The target is a STAS/SEC14 domain-containing protein from Pirellulaceae, possibly a single domain of it: MVKLSVQQLEHSDYLEFICSGDSVPGDWEELVEVVLQECQRTGKSAVLVDGLNVSTPMDNMTRYRVGLLVAEKFGPSYKIAALTPREHINFFWETVAHNRGAKVKTASDRDTLVTWLREAE

The starting binder is a nanobody (VHH), numbered sequentially along its chain: QVQLQESGGGLVQPGGSLRLSCAASGSTKDFDLMGWYRQPPGKQREWVATIFIEGTAVYADSVKGRFAISRDNAKNTVYLQMNDLKPEDTAVYYCNAFNYYGESWGQGTQVTVSS

In silico complex, binder last:
């Protein structure tokens, strides 16, 4: 059971997952699987995960494992954006995923990420 | 389990420099990530910098521009060049290494920045 509160929104060209509250171990890994399932169901290949209201940032071991999972599950076929409070950003998870071929980006500015999700690849 | 051995700590004046080294031995598996954490007096351990096996480096905001991490894969060694040291950099510095299955930690080396 995911302890994060997650709301899904479907946009015309990307999926959005709005997260809030505190996470417990495993929540972020489970969310990766939910995101994949929804991408497969909807045919969308661009995703925004909005974590601005998440109280506690992932520790670096969790960031490492999430980065590995994102690369494994999505590879270069999807674009995954993480909207994150500036003070929580350390670029760890996206560096792990990017080094393994995934298309990922973290920022604290929504417009930056949405613009990136819409760029042609 | 990999054994990690730090060296290079010491006492330095504000504005000075130190270079920390961490040698890994005993492992049969490559580490994807090697890095440094520090524990200031009376505070929790905090992340400092990480370097990936292909050479990409990431840094905590508090040290960016002043510290440089590097690795020598042939020697299984990671280095932390610390410049423009400040009293708030005083901490025990720990080397760490990651793979999918977990982390390994060194015993720590003391860095003290004071006049």
């Amino acid at each position: 059971m995911v302890k994060l509160s997650v709301q899904q929104l479907e946009h015309s060209d990307y999926l959005e997952f709005i997260c809030s509250g505190d996470s417990v171990p495993g929540d972020w890994e489970e969310l990766v699987e939910v995101v994949l399932q929804e991408c497969q169901r909807t045919g969308k290949s661009a995703v925004l995960v909005d974590g601005l209201n998440v109280s506690t940032p992932m520790d670096n071991m969790t960031r490492y494992r999430v980065g590995l999972l994102v690369a494994e599950k999505f590879g270069p076929s999807y674009k995954i954006a993480a909207l994150t409070p500036r003070e929580h950003i350390n670029f760890f998870w996206e560096t792990v995923a990017h080094n393994r071929g995934a298309k990922v980006k973290t920022a604290s500015d929504r417009d930056t990420l949405v613009t990136w999700l819409r760029e042609a690849e | 389990q990999v054994q990690l051995q730090e060296s290079g700590g010491g006492l330095v004046q504000p504005g000075g420099s130190l270079r920390l080294s961490c040698a890994a031995s005993g492992s049969t598996k490559d580490f994807d990530l090697m890095g440094w954490y520090r524990q200031p007096p009376g505070k929790q351990r905090e992340w400092v910098a990480t370097i990936f096996i292909e050479g990409t480096a990431v840094y905590a905001d508090s040290v960016k521009g002043r510290f440089a991490i590097s690795r020598d894969n042939a020697k299984n060694t990671v280095y932390l060049q610390m410049n423009d040291l400040k009293p708030e950099d005083t901490a025990v510095y720990y080397c760490n290494a990651f793979n999918y299955y977990g982390e390994s930690w060194g015993q720590g080396t003391q860095v003290t920045v004071s006049s």

Structures and outcomes here all come from computational prediction, and none is measured in an assay.

The first mutant combines D32K in the binder's CDR1 with T56Y in CDR2. The starting design has no reliably predicted pose, so neither old residue has known contacts. The modelled interaction gets weaker. The mutant's placement is also uncertain, leaving no way to separate the charge reversal from the added bulk.

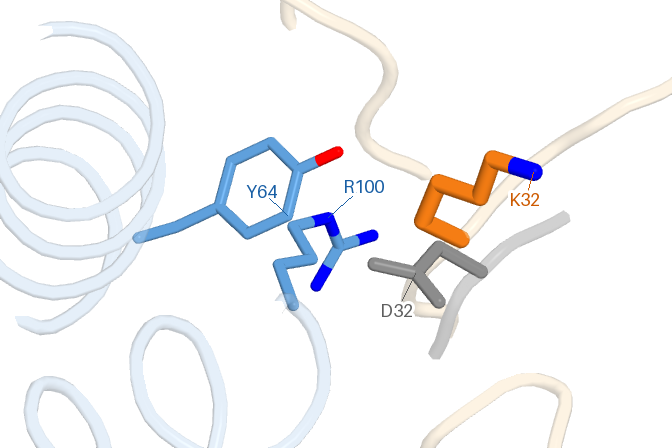
D32K near target Y64 and R100, with the old side chain in gray, the new one in orange and target residues in blue. Here and below, any dashes link polar atoms that lie close in one sampled model; the discussion ignores those that don't recur across predictions.

F52Y in CDR2 and Y101F in CDR3 are made together on the starting design, where neither ring has an identifiable partner. The result is a weaker modelled interaction. One ring gains a hydroxyl and the other loses one, but without a dependable pose neither can be blamed.

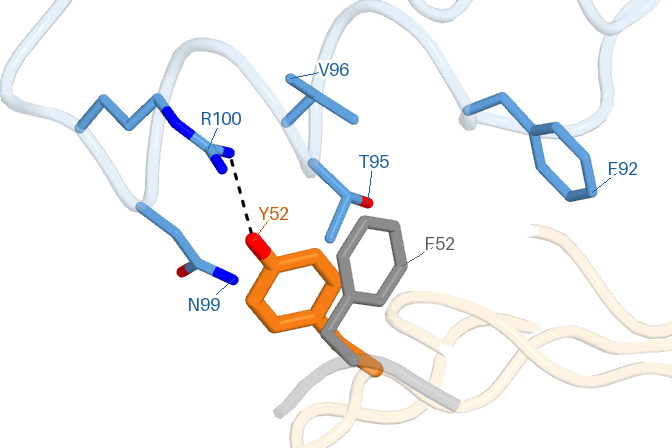
F52Y with target F92, T95, V96, N99 and R100.

V58I lengthens a CDR2 side chain whose contacts are likewise undefined. The modelled interaction gets stronger, and this mutant becomes the working design. A credible pose emerges, with I58 against target F92. The extra carbon probably helps it reach that hydrophobic ring.

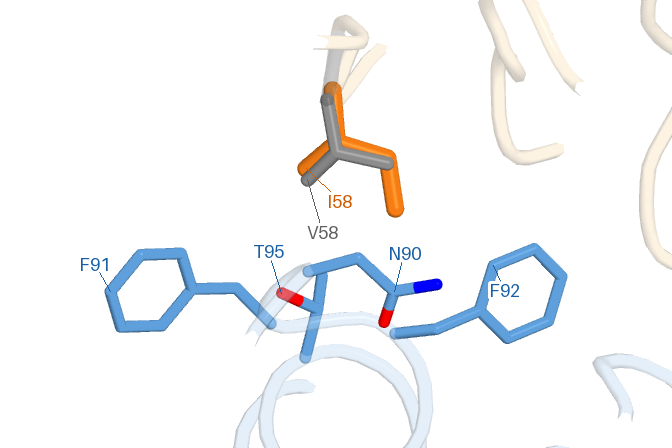
V58I with target N90, F91, F92 and T95.

The next mutant pairs F52H with the reversion I58V. In the working design, F52 rests on T95 and V96 in a target helix, and I58 on target F92. The modelled interaction becomes much weaker, and the pose is no longer trustworthy. Both substitutions reduce hydrophobic surface, so either could contribute.

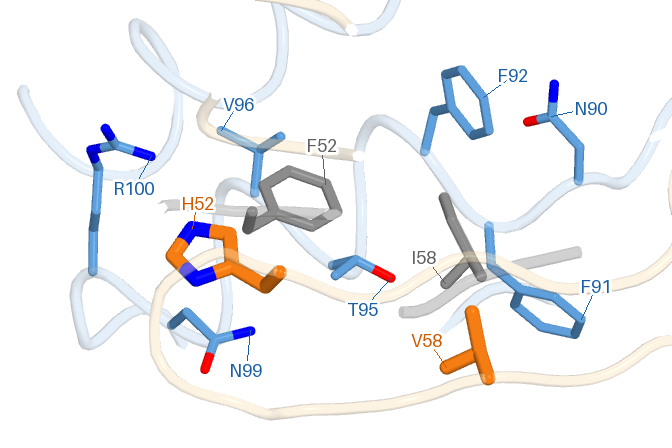
F52H and I58V with target N90, F91, F92, T95, V96, N99 and R100.

F52L alone replaces the ring lying on target T95 and V96 with a branched aliphatic group. This greatly weakens the modelled interaction, and the binder cannot be placed with confidence. Hydrophobicity alone seems insufficient here, and the size and flat face of phenylalanine probably matter.

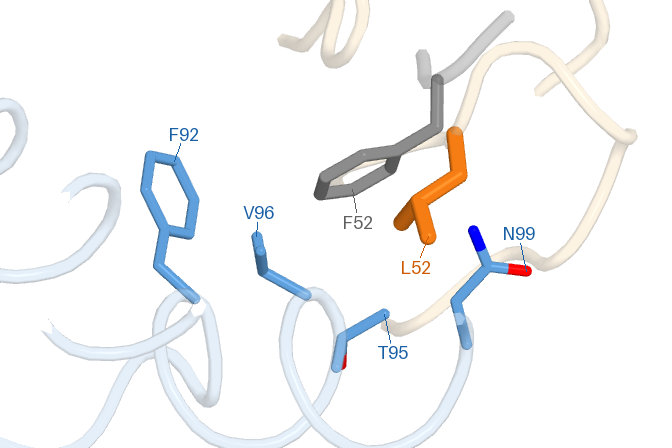
F52L with target F92, T95, V96 and N99.

D30S in CDR1 comes together with F98M in CDR3. D30 has no consistent partner, while F98 sits among target N60, M61, Y64 and F92. The modelled interaction gets much stronger, and both substitutions enter the working design. S30 still makes no lasting contact, and M98 touches the same residues as F98. Flexible methionine may fit them better than a rigid ring, but the contacts do not explain the gain, and neither substitution is tested alone.

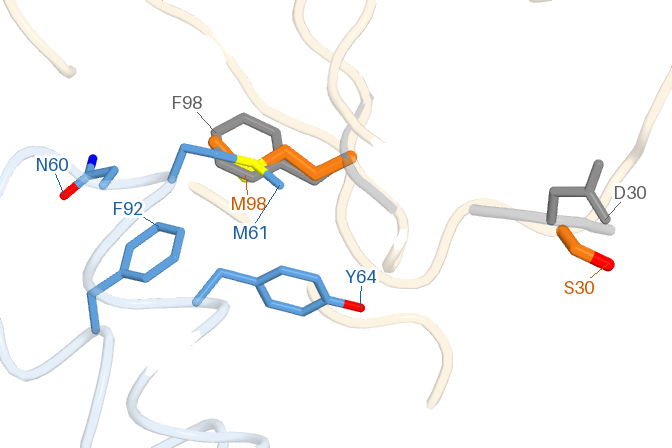
F98M and D30S with target N60, M61, Y64 and F92.

M98I puts a beta-branched residue in place of the methionine that touches target N60, M61, Y64 and F92. A much weaker modelled interaction follows. I98 keeps N60, M61 and Y64 but loses F92, suggesting that the shorter, stiffer side chain fits this site poorly.

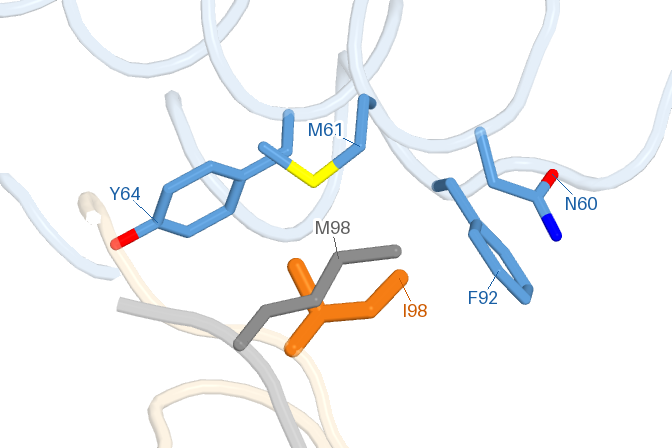
M98I with target N60, M61, Y64 and F92.

F52E swaps the ring on target T95 and V96 for a carboxylate. The modelled interaction weakens sharply. E52 still touches V96 and forms a salt bridge with target R100, while binder T56 gains packing and a hydrogen bond with target N99. The T95 contact is gone, however, and the new polar interactions apparently cannot make up for the nonpolar ring.

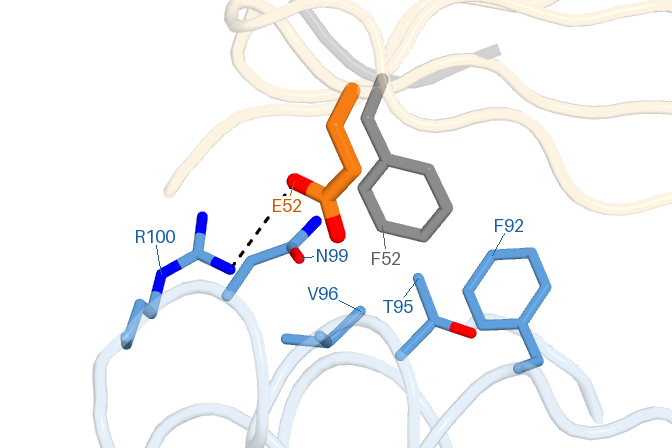
F52E with target F92, T95, V96, N99 and R100.

Y100R replaces a CDR3 tyrosine that leans on target L68. The modelled interaction stays about the same, so the working design keeps tyrosine. The arginine only grazes target Y64 and L68, which suggests that the original packing contributes little.

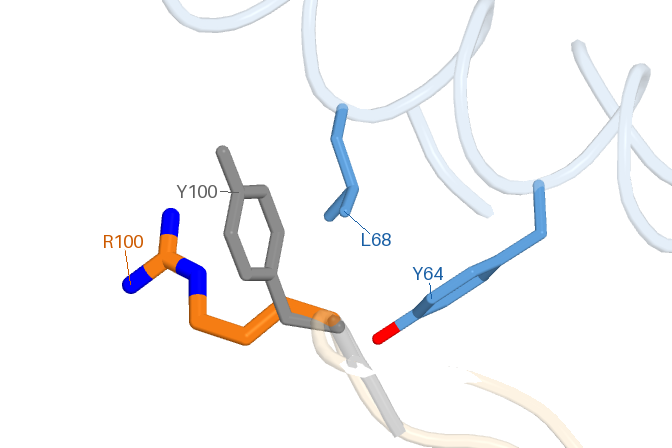
Y100R with target Y64 and L68.

Y100F removes just the hydroxyl from that tyrosine beside target L68. There is no appreciable change in the modelled interaction, and the substitution is not kept. F100 also brushes Y64 and L68 only lightly, as might be expected of a tolerant position at the edge of the site.

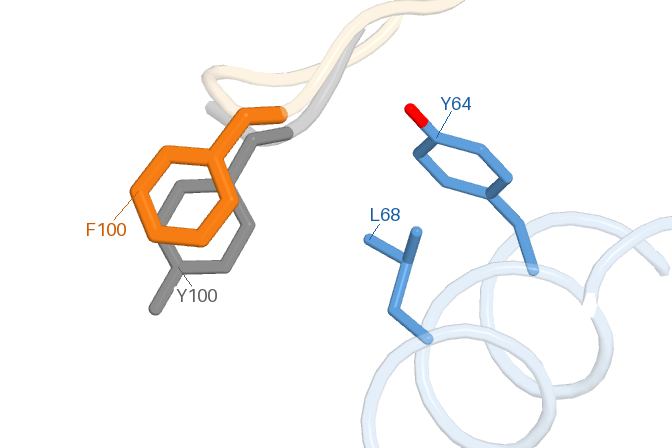
Y100F with target Y64 and L68.

T56L enlarges a CDR2 residue that makes only glancing contact with target T95 and N99. The modelled interaction holds roughly steady, and T56 stays. The leucine settles against T95, but binder M98 loses its packing with target F92, so a gain and a loss may cancel.

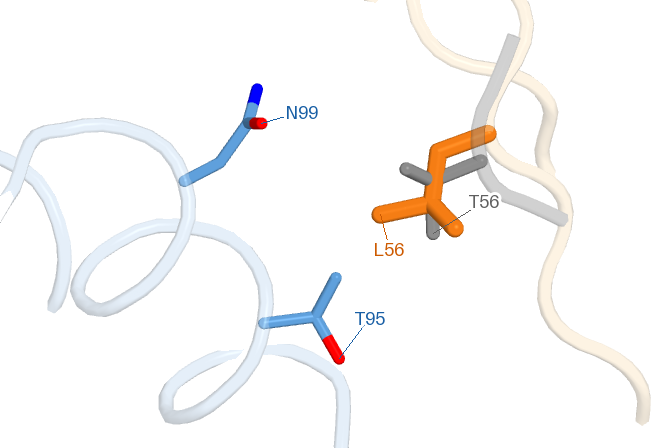
T56L with target T95 and N99.

L33A trims a CDR1 side chain that lies against target Y64 and F92. The modelled interaction strengthens, and A33 joins the working design. The alanine hardly reaches F92, and binder W47 loses its contact with that ring. Meanwhile, binder F52 gains target F92, I58 gains target F91, and the backbone of binder Y100 hydrogen-bonds to target Y64. Removing bulk probably lets the surrounding loops seat more closely.

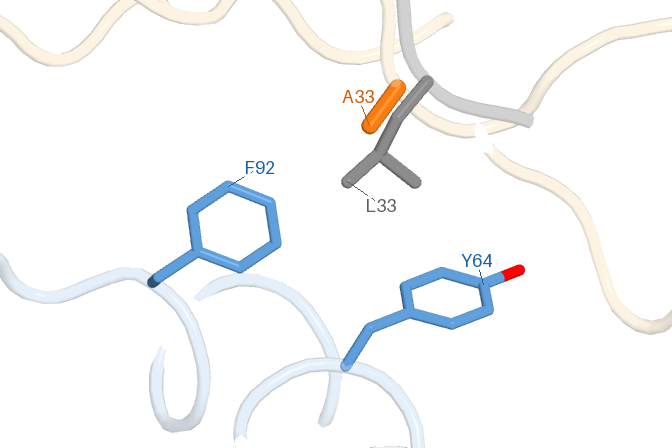
L33A with target Y64 and F92.

Y100F is now made on this working design, where the tyrosine's backbone hydrogen-bonds to target Y64. The modelled interaction is essentially unchanged, and Y100 remains. F100 makes the same bond, which as a main-chain contact needs no hydroxyl from the binder.

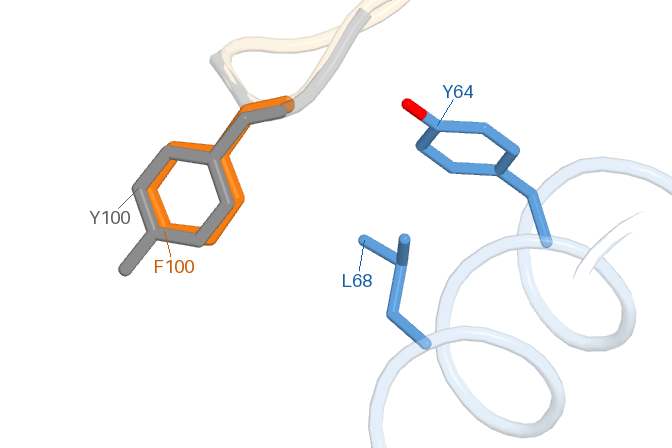
Y100F with target Y64 and L68.

E103M removes the charge from a CDR3 residue in contact with target M61. The modelled interaction gets weaker. M103 also packs against M61, so the contacts offer no explanation, but a more hydrophobic side chain is evidently no automatic benefit beside this methionine.

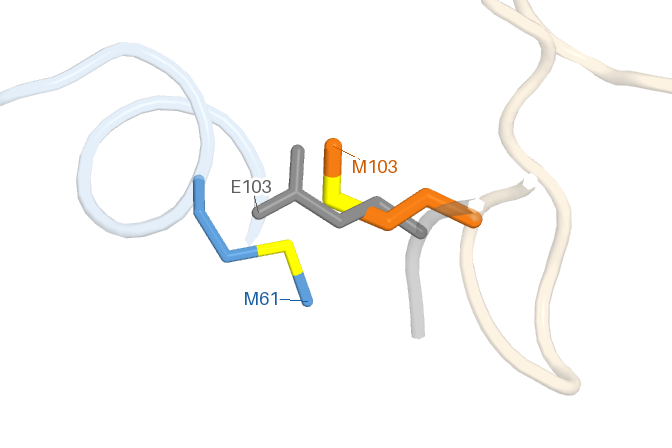
E103M with target M61.

T50D introduces a charge at a CDR2 position that touches target F92. This leaves the modelled interaction about where it was, and T50 is retained. D50 keeps the F92 contact, while binder K64 comes close to the similarly charged target R86. The position seems able to accommodate either small polar residue.

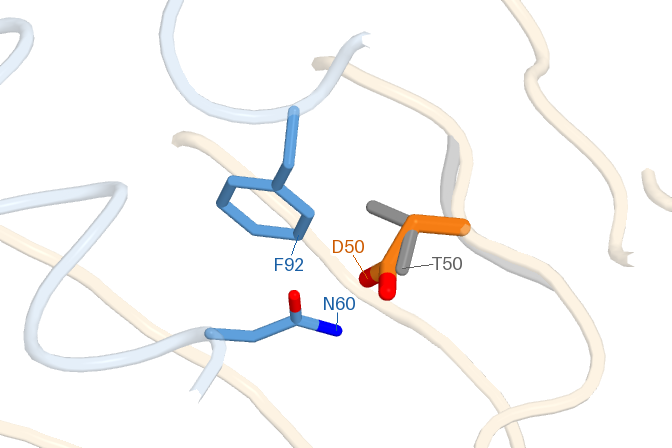
T50D with target N60 and F92.

F52H is made by itself, on a phenylalanine that now spans target F92, T95 and V96. The modelled interaction is far weaker, and no reliable pose remains. Histidine is aromatic, but its smaller, polar ring is probably a poor match for this largely nonpolar patch.

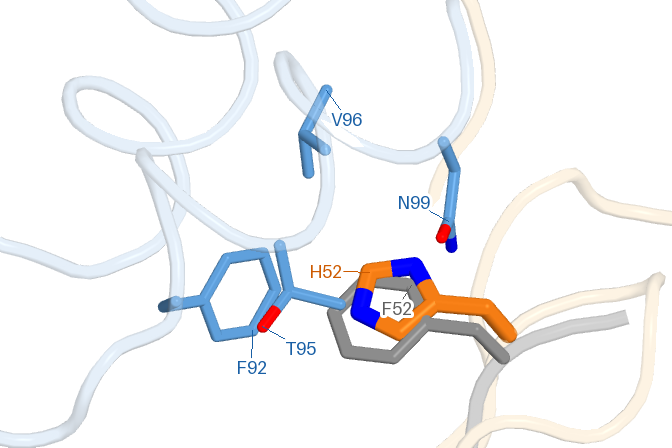
F52H with target F92, T95, V96 and N99.

F52Y adds a hydroxyl to the same ring on target F92, T95 and V96. The modelled interaction again gets much weaker, and the pose becomes uncertain. The hydroxyl may lack room or a hydrogen-bond partner. Together with leucine, glutamate and histidine, this points to a site that needs both the shape and the nonpolar character of phenylalanine.

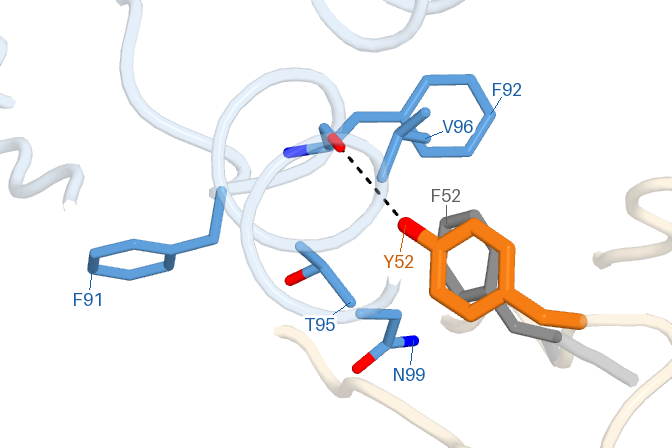
F52Y with target F91, F92, T95, V96 and N99.

The best design carries D30S, L33A, V58I and F98M, with a confidently predicted interface and a much stronger modelled interaction than the start. Its sequence is: QVQLQESGGGLVQPGGSLRLSCAASGSTKSFDAMGWYRQPPGKQREWVATIFIEGTAIYADSVKGRFAISRDNAKNTVYLQMNDLKPEDTAVYYCNAMNYYGESWGQGTQVTVSS

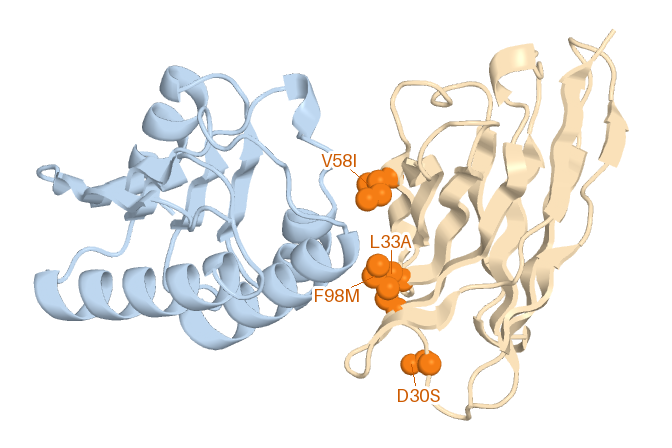
The whole final complex, with the target in pale blue, the binder in pale orange and the side chains that differ from the start as orange spheres.

Against this target, the predictions favor well-fitted hydrophobic packing around its F92 and the neighboring helices. The binder does best with phenylalanine at 52 covering target F92, T95 and V96, and with isoleucine at 58 against target F91 and F92. Flexible methionine suits position 98, among target N60, M61, Y64 and F92, though its gain over phenylalanine is seen only alongside D30S. A small residue at 33 appears to give these contacts room.

Polar contacts surround this core. Binder D32 and D61 form salt bridges with target R100 and R86 respectively, and binder Y37, E54 and the Y100 backbone hydrogen-bond to target N60, N99 and Y64 respectively, although their individual contributions are not isolated. Binder positions 50, 56 and 100 tolerate the single substitutions tried without gaining from them. The predictions argue against leucine at 33, isoleucine at 98, methionine in place of E103 and every tested replacement of F52, even one that adds a salt bridge.